# Nanobody variants against Sulfobacillus RecO

The target is the DNA repair protein RecO from Sulfobacillus, possibly a single domain of it.

Target sequence: MAQYQDHMLILKSRPYREADLLLTLFGIKSGKIGAVAKGARRPKSRLAGIYPLSYAVCQIYHGRSNLDTLTAVDLVDGFPSLQKDLDKLSWAMFLADFVDEMFQERDANPAVVPWLIAAWERLGVAPGSLSIALTASWHLLKLAGYTPKWDTCEICHKPPVPPTVVVDWENDVLYCHEHSPASHRENNHYGHFGMEISFGTLRTWQQWMTLDVSKIGNYDAKGLIAEQLFALFGRYVESHIGRMPRSLQFVREVENMVEKERNKPL

Starting nanobody (numbered sequentially, like the target): DVQLQASGGGSVQAGGSLRLSCVASQNVSSFSELGWYRQVPGSQRERVALILEEWKLYAGSVEGRFTISRDNAKNSIYLQMNNLKPEDSAVYYCRARKGRGYWGQGTQVTVSS

Co-folded model of the target and the binder:
Amino acid sequence: MAQYQDHMLILKSRPYREADLLLTLFGIKSGKIGAVAKGARRPKSRLAGIYPLSYAVCQIYHGRSNLDTLTAVDLVDGFPSLQKDLDKLSWAMFLADFVDEMFQERDANPAVVPWLIAAWERLGVAPGSLSIALTASWHLLKLAGYTPKWDTCEICHKPPVPPTVVVDWENDVLYCHEHSPASHRENNHYGHFGMEISFGTLRTWQQWMTLDVSKIGNYDAKGLIAEQLFALFGRYVESHIGRMPRSLQFVREVENMVEKERNKPL
Amino acid sequence: DVQLQASGGGSVQAGGSLRLSCVASQNVSSFSELGWYRQVPGSQRERVALILEEWKLYAGSVEGRFTISRDNAKNSIYLQMNNLKPEDSAVYYCRARKGRGYWGQGTQVTVSS
Repeated sequence: MAQYQDHMLILKSRPYREADLLLTLFGIKSGKIGAVAKGARRPKSRLAGIYPLSYAVCQIYHGRSNLDTLTAVDLVDGFPSLQKDLDKLSWAMFLADFVDEMFQERDANPAVVPWLIAAWERLGVAPGSLSIALTASWHLLKLAGYTPKWDTCEICHKPPVPPTVVVDWENDVLYCHEHSPASHRENNHYGHFGMEISFGTLRTWQQWMTLDVSKIGNYDAKGLIAEQLFALFGRYVESHIGRMPRSLQFVREVENMVEKERNKPL
Repeated sequence: DVQLQASGGGSVQAGGSLRLSCVASQNVSSFSELGWYRQVPGSQRERVALILEEWKLYAGSVEGRFTISRDNAKNSIYLQMNNLKPEDSAVYYCRARKGRGYWGQGTQVTVSS
């Protein structure tokens, strides 16, 4: 039952009732909140022009219900470059959905805001959307408390060397080539939760985890390395979050459609 | 009620540097947002750089070339602009937020090729 102001990301927006918008916001101080923008769909509304994937300073009224009311908005950055490319837009939407899924309502995590802003900004101006989005996603996972320690072999406790490693995404361990799960008592190369990846794939992931907000986009992954990082991310999220995000499947579909259009015979 | 006085604009050749200053009438440590925006005639103002909590956030077009900073003792914020390009030409506005958002009057930056 108090008014407050916060720096917020508009993660999602959908129609609500006759003339309203229902917003999912993430504030640097307030964390994730749901808010109604009353009358926002009317042509002359003071709240007209609110859209997802944007950064604004919001005035909020918190009443009796858990659903807050947006009373004023001052747009800081709308990230217009994201709207020009379906691939970039798809990744930006995934990141918003991912934050919405990972973080609890009203649980402040201030670093989420700058990471998502930096990711949306970089997506809008740079190639390598997969590398940008996955780097941001791993740092968001870290902020949510998911920090796999893929640095040394579980058996010998030494950093792995080329050519390959096996990453166990369920148990958050890795095995060097010499001590791969194929040396288990059972005759499996690696268990149901192991993925053999190139040494370059592991090194790229490790480099991504060293980046701060200002360096997102460094160490762009391509080819096999990008494919393995995408697969590893998907398996990790499904295992630890409990489901594959629908938005991640959509991004894969968009990338497949874009690839097919580029490869179409003339 | 908060007054912001921007200065330091001017003309420079591409590759050059400028430092913008903005002096606030109140202690800059009390503001929730400190930043620089720019505007080319006929376009909307765009965010260039801001200080949000402990983070400095930059527009992609200026990343690595511009640095925002503040000096609480002088109630000032700065924008160091290096390796300037013709597309950086604009009127630059400082902004500070203490509940309301306040704007400086702007300072012209012109970069010739």

All structures are computed, and each change in binding reflects how a prediction model scores that variant's interface rather than any measurement.

## 1. W55F, A59K and R95Y

This variant ranks far worse than the starting design, which remains the baseline. In that design, CDR2 residue Trp55 lies against Ile28, Pro110, Ala111 and Pro114 of the target, while Ala59 only grazes target Glu121. Arg95 in CDR3 forms a salt bridge with target Asp74. The variant cannot be placed reliably on RecO, so its contacts are unknown. A smaller ring at 55 and the lost charge at 95 are both plausible causes, but the three mutations cannot be separated.

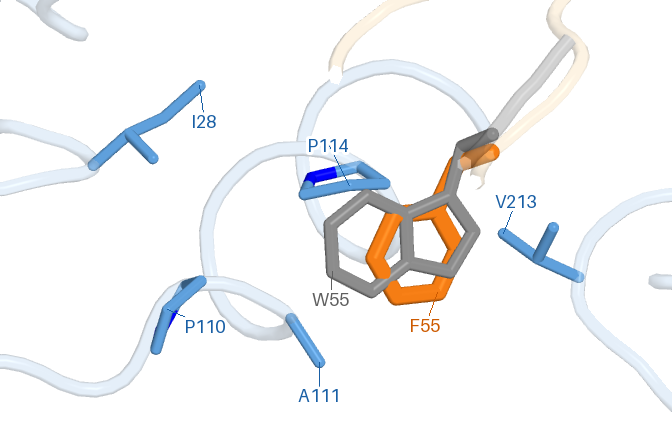
W55F beside target Ile28, Pro110, Ala111 and Pro114, with the old side chain in gray, the new one in orange and target residues in blue. Dashes in these pictures mark polar contacts in a single prediction; the discussion ignores those that don't recur across predictions.

## 2. L57M

L57M is predicted to impair binding severely, and the baseline is unchanged. Leu57 in CDR2 rests on Pro114 and Ile117 of a target helix. Methionine reaches the same residues, and binder Leu50 gains a contact with target Tyr55, so the contacts do not account for the drop. The flexible, unbranched side chain may fit this nonpolar surface less snugly than leucine.

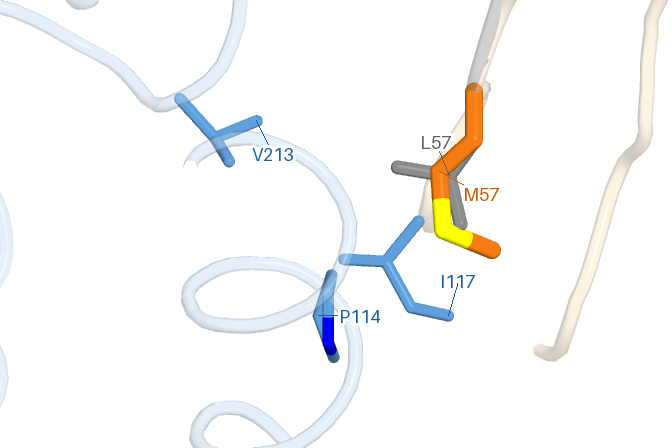
L57M with target Pro114, Ile117 and Val213.

## 3. A59H, R97Y and G99D

Together, these mutations are computed to be favorable, and the variant becomes the baseline. His59 packs against target Glu121, which alanine scarcely reached. In CDR3, Tyr97 keeps the contact that arginine made with target Val57 and replaces the salt bridge to target Asp74 with packing and a hydrogen bond. Asp99 loses glycine's backbone hydrogen bond to target Gln5 and only brushes Gln5 and Gln59.

Elsewhere, new hydrogen bonds join binder Ser32 to target His7, binder Glu33 to target Tyr55, and the backbone of binder Lys98 to target Gln5. The added packing at 59 and 97 may explain the gain, although no mutation is tested alone here.

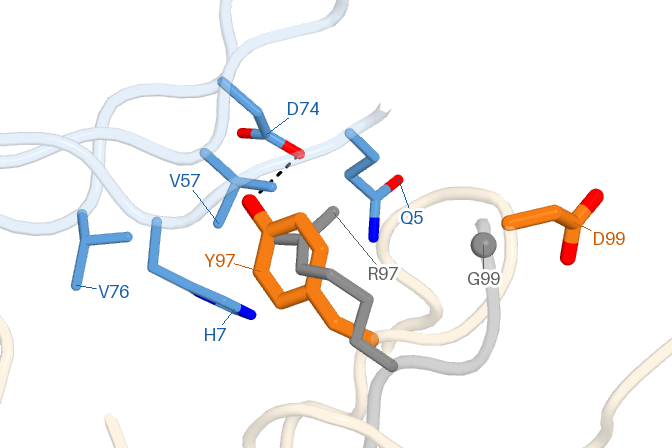
R97Y and G99D with target Gln5, His7, Val57, Asp74 and Val76.

## 4. E33G

The E33G variant scores above the baseline and replaces it. Glu33 in CDR1 packed against and hydrogen-bonded to His7 and Tyr55 on the target's strands, whereas glycine makes only marginal contact with His7. Binder Tyr37 now hydrogen-bonds to the backbone of target Val76, and binder Leu50 and Leu57 gain packing on target Tyr55 and Val213, respectively. Binder Arg47 loses its salt bridge to target Glu121, and Tyr97 its packing on target Asp74.

Removing the side chain may let the nanobody settle more closely and spare it the cost of partly burying a charge. A residue can thus make hydrogen bonds and still not be the preferred choice.

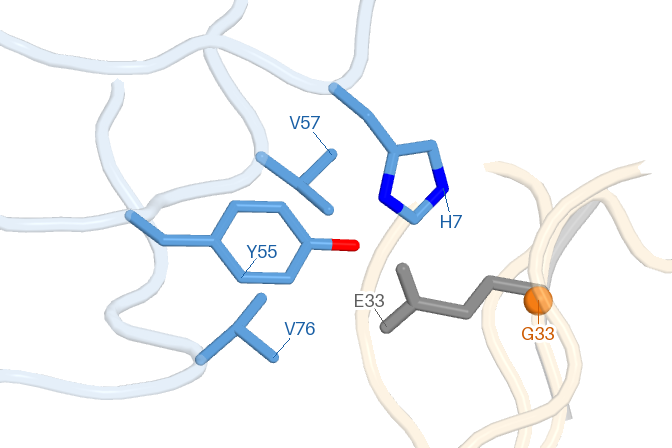
E33G with target His7, Tyr55, Val57 and Val76.

## 5. L57I

By the score, L57I is markedly inferior, and Leu57 is kept. Isoleucine still contacts target Pro114 and Ile117, but exchanges Val213 for Ala118. Because the two side chains are isomers of similar hydrophobicity, the result points to shape: branching nearer the backbone may suit this patch poorly.

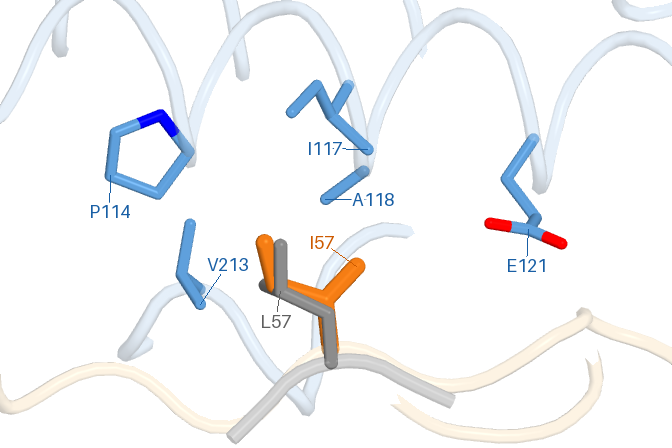
L57I with target Pro114, Ile117, Ala118, Glu121 and Val213.

## 6. L52E

L52E scores far below the baseline and is discarded. Leu52 in CDR2 packs on target His7 and Ile28. Glutamate leaves Ile28 and instead packs against and hydrogen-bonds to target His7 and Tyr55. Binder Arg47 regains its salt bridge to target Glu121, but Leu50, Trp55 and His59 lose their packing on target Tyr55, Ala111 and Val125, respectively. The new polar contacts probably cannot repay the cost of placing a carboxylate in a largely nonpolar site and loosening the surrounding CDR2 packing.

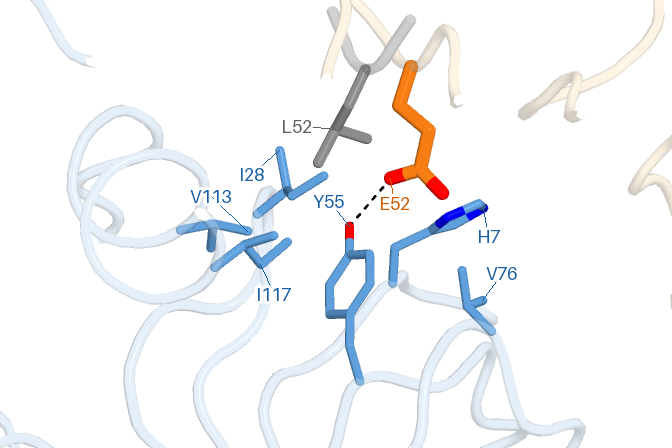
L52E with target His7, Ile28, Tyr55 and Val76.

## 7. Y97L, D99T and G101V

These CDR3 mutations are computed to be highly unfavorable, and none is retained. In the baseline, Tyr97 covers target His7, Val57 and Val76, while the backbones of Asp99 and Gly101 hydrogen-bond to target Gln59 and Asp74, respectively. No dependable binding mode emerges for the variant. Leucine lacks the flat ring, and β-branched threonine and valine could restrict the loop's backbone, but the responsible change is not identified.

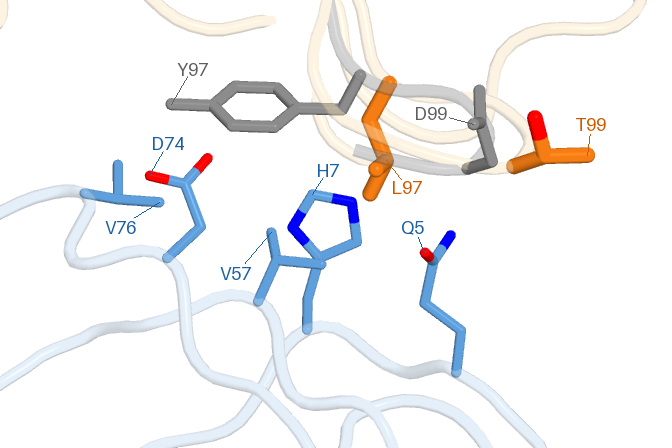
Y97L and D99T with target Gln5, His7, Val57, Asp74 and Val76.

## 8. Y97S

Y97S ranks much worse, so the baseline keeps its tyrosine. The ring's packing on target His7, Val57 and Val76 gives way to glancing serine contacts with Val57 and Asp74. Binder Arg95 also loses its hydrogen bond to the backbone of target Leu75. Since serine retains a hydroxyl, the result suggests that the reach and surface of the ring are what matter here.

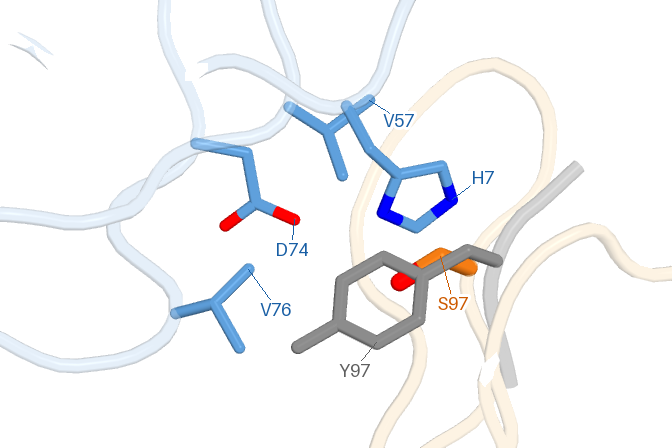
Y97S with target His7, Val57, Asp74 and Val76.

## 9. R95L

A large loss of binding is predicted for R95L, which is not carried forward. Arg95 forms a salt bridge with target Asp74 and a hydrogen bond to the backbone of target Leu75. Leucine's side chain can supply neither, and the model finds no convincing placement for the variant. This single mutation suggests that the arginine anchors CDR3 to that target strand.

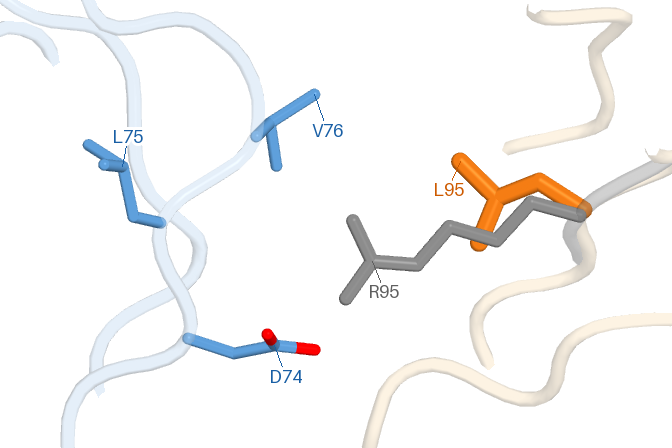
R95L with target Asp74, Leu75 and Val76.

## 10. D99G

D99G, which restores the starting residue, is superior by the score and gives the new baseline. Glycine makes the same backbone hydrogen bond to target Gln59 as aspartate, while binder Lys98 loses its backbone bond to target Gln5. The contacts offer no clear reason for the gain, though glycine may accommodate the loop's turn more easily. The aspartate may simply have accompanied more useful mutations in variant 3.

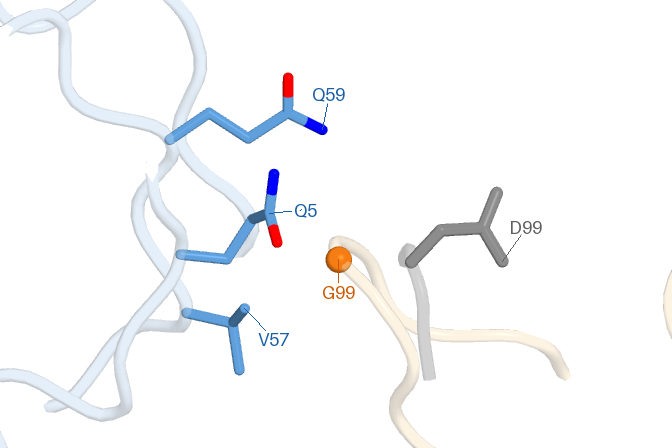
D99G with target Gln5, Val57 and Gln59.

## 11. S32V, R95K and G99N

The combination falls far below the baseline in score and is dropped. Ser32 in CDR1 hydrogen-bonds to target His7 through both backbone and side chain, Arg95 engages target Asp74 and Leu75, and the Gly99 backbone bonds to target Gln59. The variant's position on RecO is too uncertain to assign contacts. Valine removes a hydroxyl, lysine keeps the charge but lacks arginine's planar hydrogen-bonding group, and asparagine limits backbone freedom. Any of these could contribute.

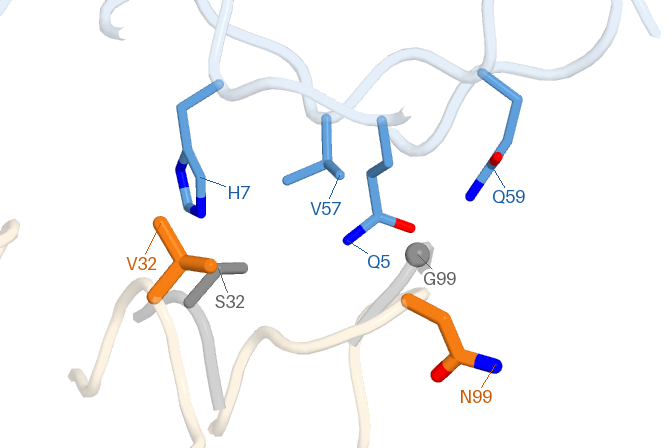
G99N and S32V with target Gln5, His7, Val57 and Gln59.

## 12. G33S

G33S is computed to be strongly unfavorable, leaving Gly33 in place. Like glycine, serine hardly reaches target His7, but the surrounding contacts shift. Binder Tyr97 gives up packing on target His7 for Asp74, and Arg95 loses its bond to the target Leu75 backbone. Binder Arg47 loses packing on target Asp77 and regains the Glu121 salt bridge, while Ser32 gains packing on target His7. As with glutamate, a side chain here appears to alter how the nanobody sits, even when it is small.

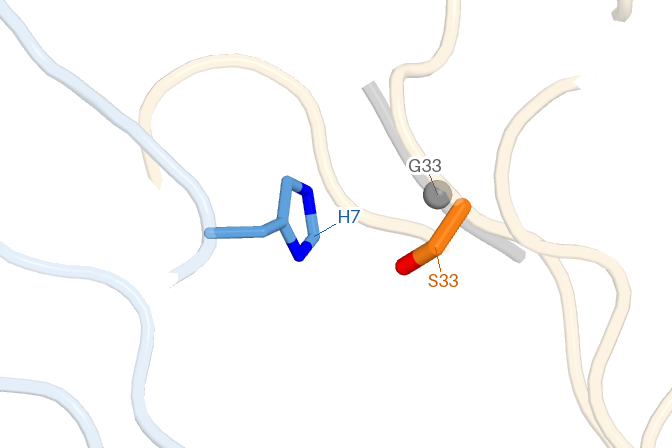
G33S with target His7.

## 13. L57F

The L57F variant is greatly inferior by the score, and the baseline stands. Phenylalanine retains target Pro114 and Ile117 but loses Val213. Binder Glu53 loses its packing on target Ile28, and His59 its packing on target Glu121 and Val125. New contacts from binder Leu50 to target Val76 and from Arg47 to target Glu121 do not compensate. The ring may displace CDR2, and together with methionine and isoleucine it suggests a site that needs leucine's particular shape.

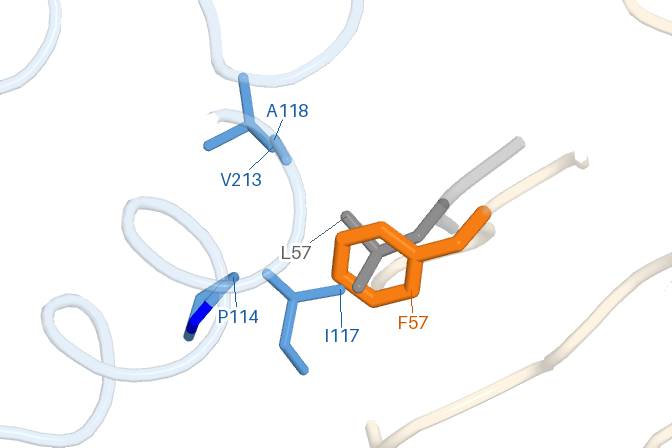
L57F with target Pro114, Ile117, Ala118 and Val213.

## 14. L50F

L50F ranks about level with the baseline, which keeps Leu50. Leucine at this CDR2 position packs on target Tyr55, and phenylalanine extends that contact to target Val76. Binder Glu63 gains packing on target Lys215, and Tyr97 a hydrogen bond to the target Leu75 backbone. The site seems to have room for a larger hydrophobic residue, but the extra contacts bring no predicted advantage.

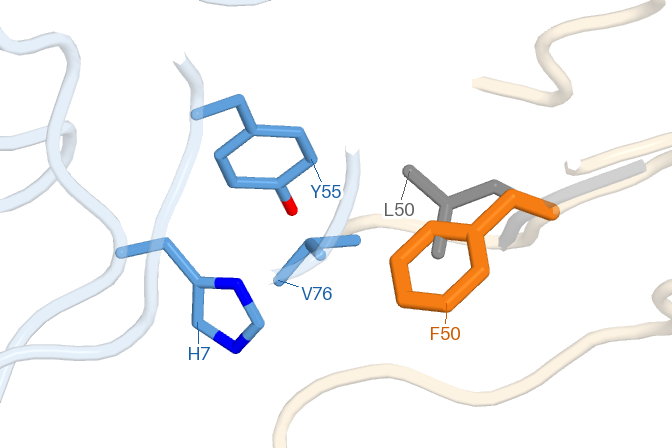
L50F with target His7, Tyr55 and Val76.

## 15. G33E, Y58A and H59A

These mutations are predicted to impair binding substantially and are not adopted. Unlike glycine, Glu33 packs on target His7 and Tyr55 and hydrogen-bonds to Tyr55. In CDR2, Ala58 loses the backbone hydrogen bond that tyrosine made to target Arg122, and Ala59 loses histidine's hydrogen bond to target Glu121 and its packing on Glu121 and Val125. Both alanines merely skim Glu121.

The Tyr37 and Leu50 contacts gained in variant 4 disappear, as does Arg47's packing on target Asp77, although binder Ser32, Arg47 and Tyr97 pick up other contacts. The result agrees with the earlier preference for Gly33, but the contributions of positions 58 and 59 remain unresolved.

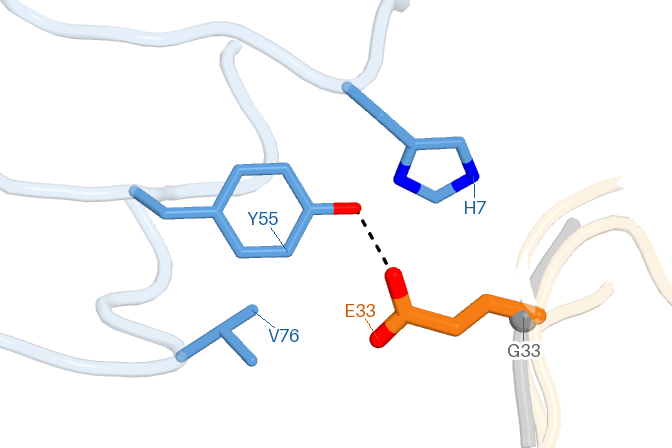
G33E with target His7, Tyr55 and Val76.

## Final design

The best design is variant 10, which differs from the start by E33G, A59H and R97Y. It ranks far better than the starting nanobody, and its interface is predicted with confidence.

Final sequence: DVQLQASGGGSVQAGGSLRLSCVASQNVSSFSGLGWYRQVPGSQRERVALILEEWKLYHGSVEGRFTISRDNAKNSIYLQMNNLKPEDSAVYYCRAYKGRGYWGQGTQVTVSS

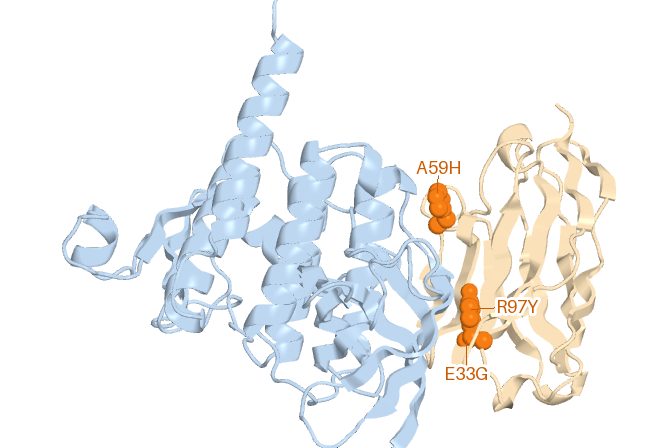
The final complex, with the target in pale blue, the binder in pale orange and side chains that differ from the start as orange spheres.

## What the predictions favor against RecO

Against the target's strands, the predictions favor binder Arg95 for Asp74 and the Leu75 backbone, and a broad side chain, Tyr97, over His7, Val57 and Val76. Glycine is preferred at binder position 33 over glutamate or serine, and at 99 over aspartate. Binder Ser32, Tyr37 and Gly101 add hydrogen bonds, and Arg47 and Glu63 form salt bridges with target Asp77 and Lys215, but none is tested individually.

In CDR2, the predictions favor closely fitting hydrophobic residues: Leu52 on target His7 and Ile28, and specifically leucine at 57 on target Pro114, Ile117 and Val213. Binder position 50 accepts leucine or phenylalanine. Trp55 on the target's proline-containing patch and His59 on target Glu121 and Val125 also contribute contacts, though their value is inferred only from combined mutations.

The changes to avoid in the binder are adding a side chain at 33, placing an acid at 52, reshaping Leu57, making 95 nonpolar and shrinking Tyr97. Overall, fit appears to matter more to predicted binding than additional hydrogen bonds or salt bridges.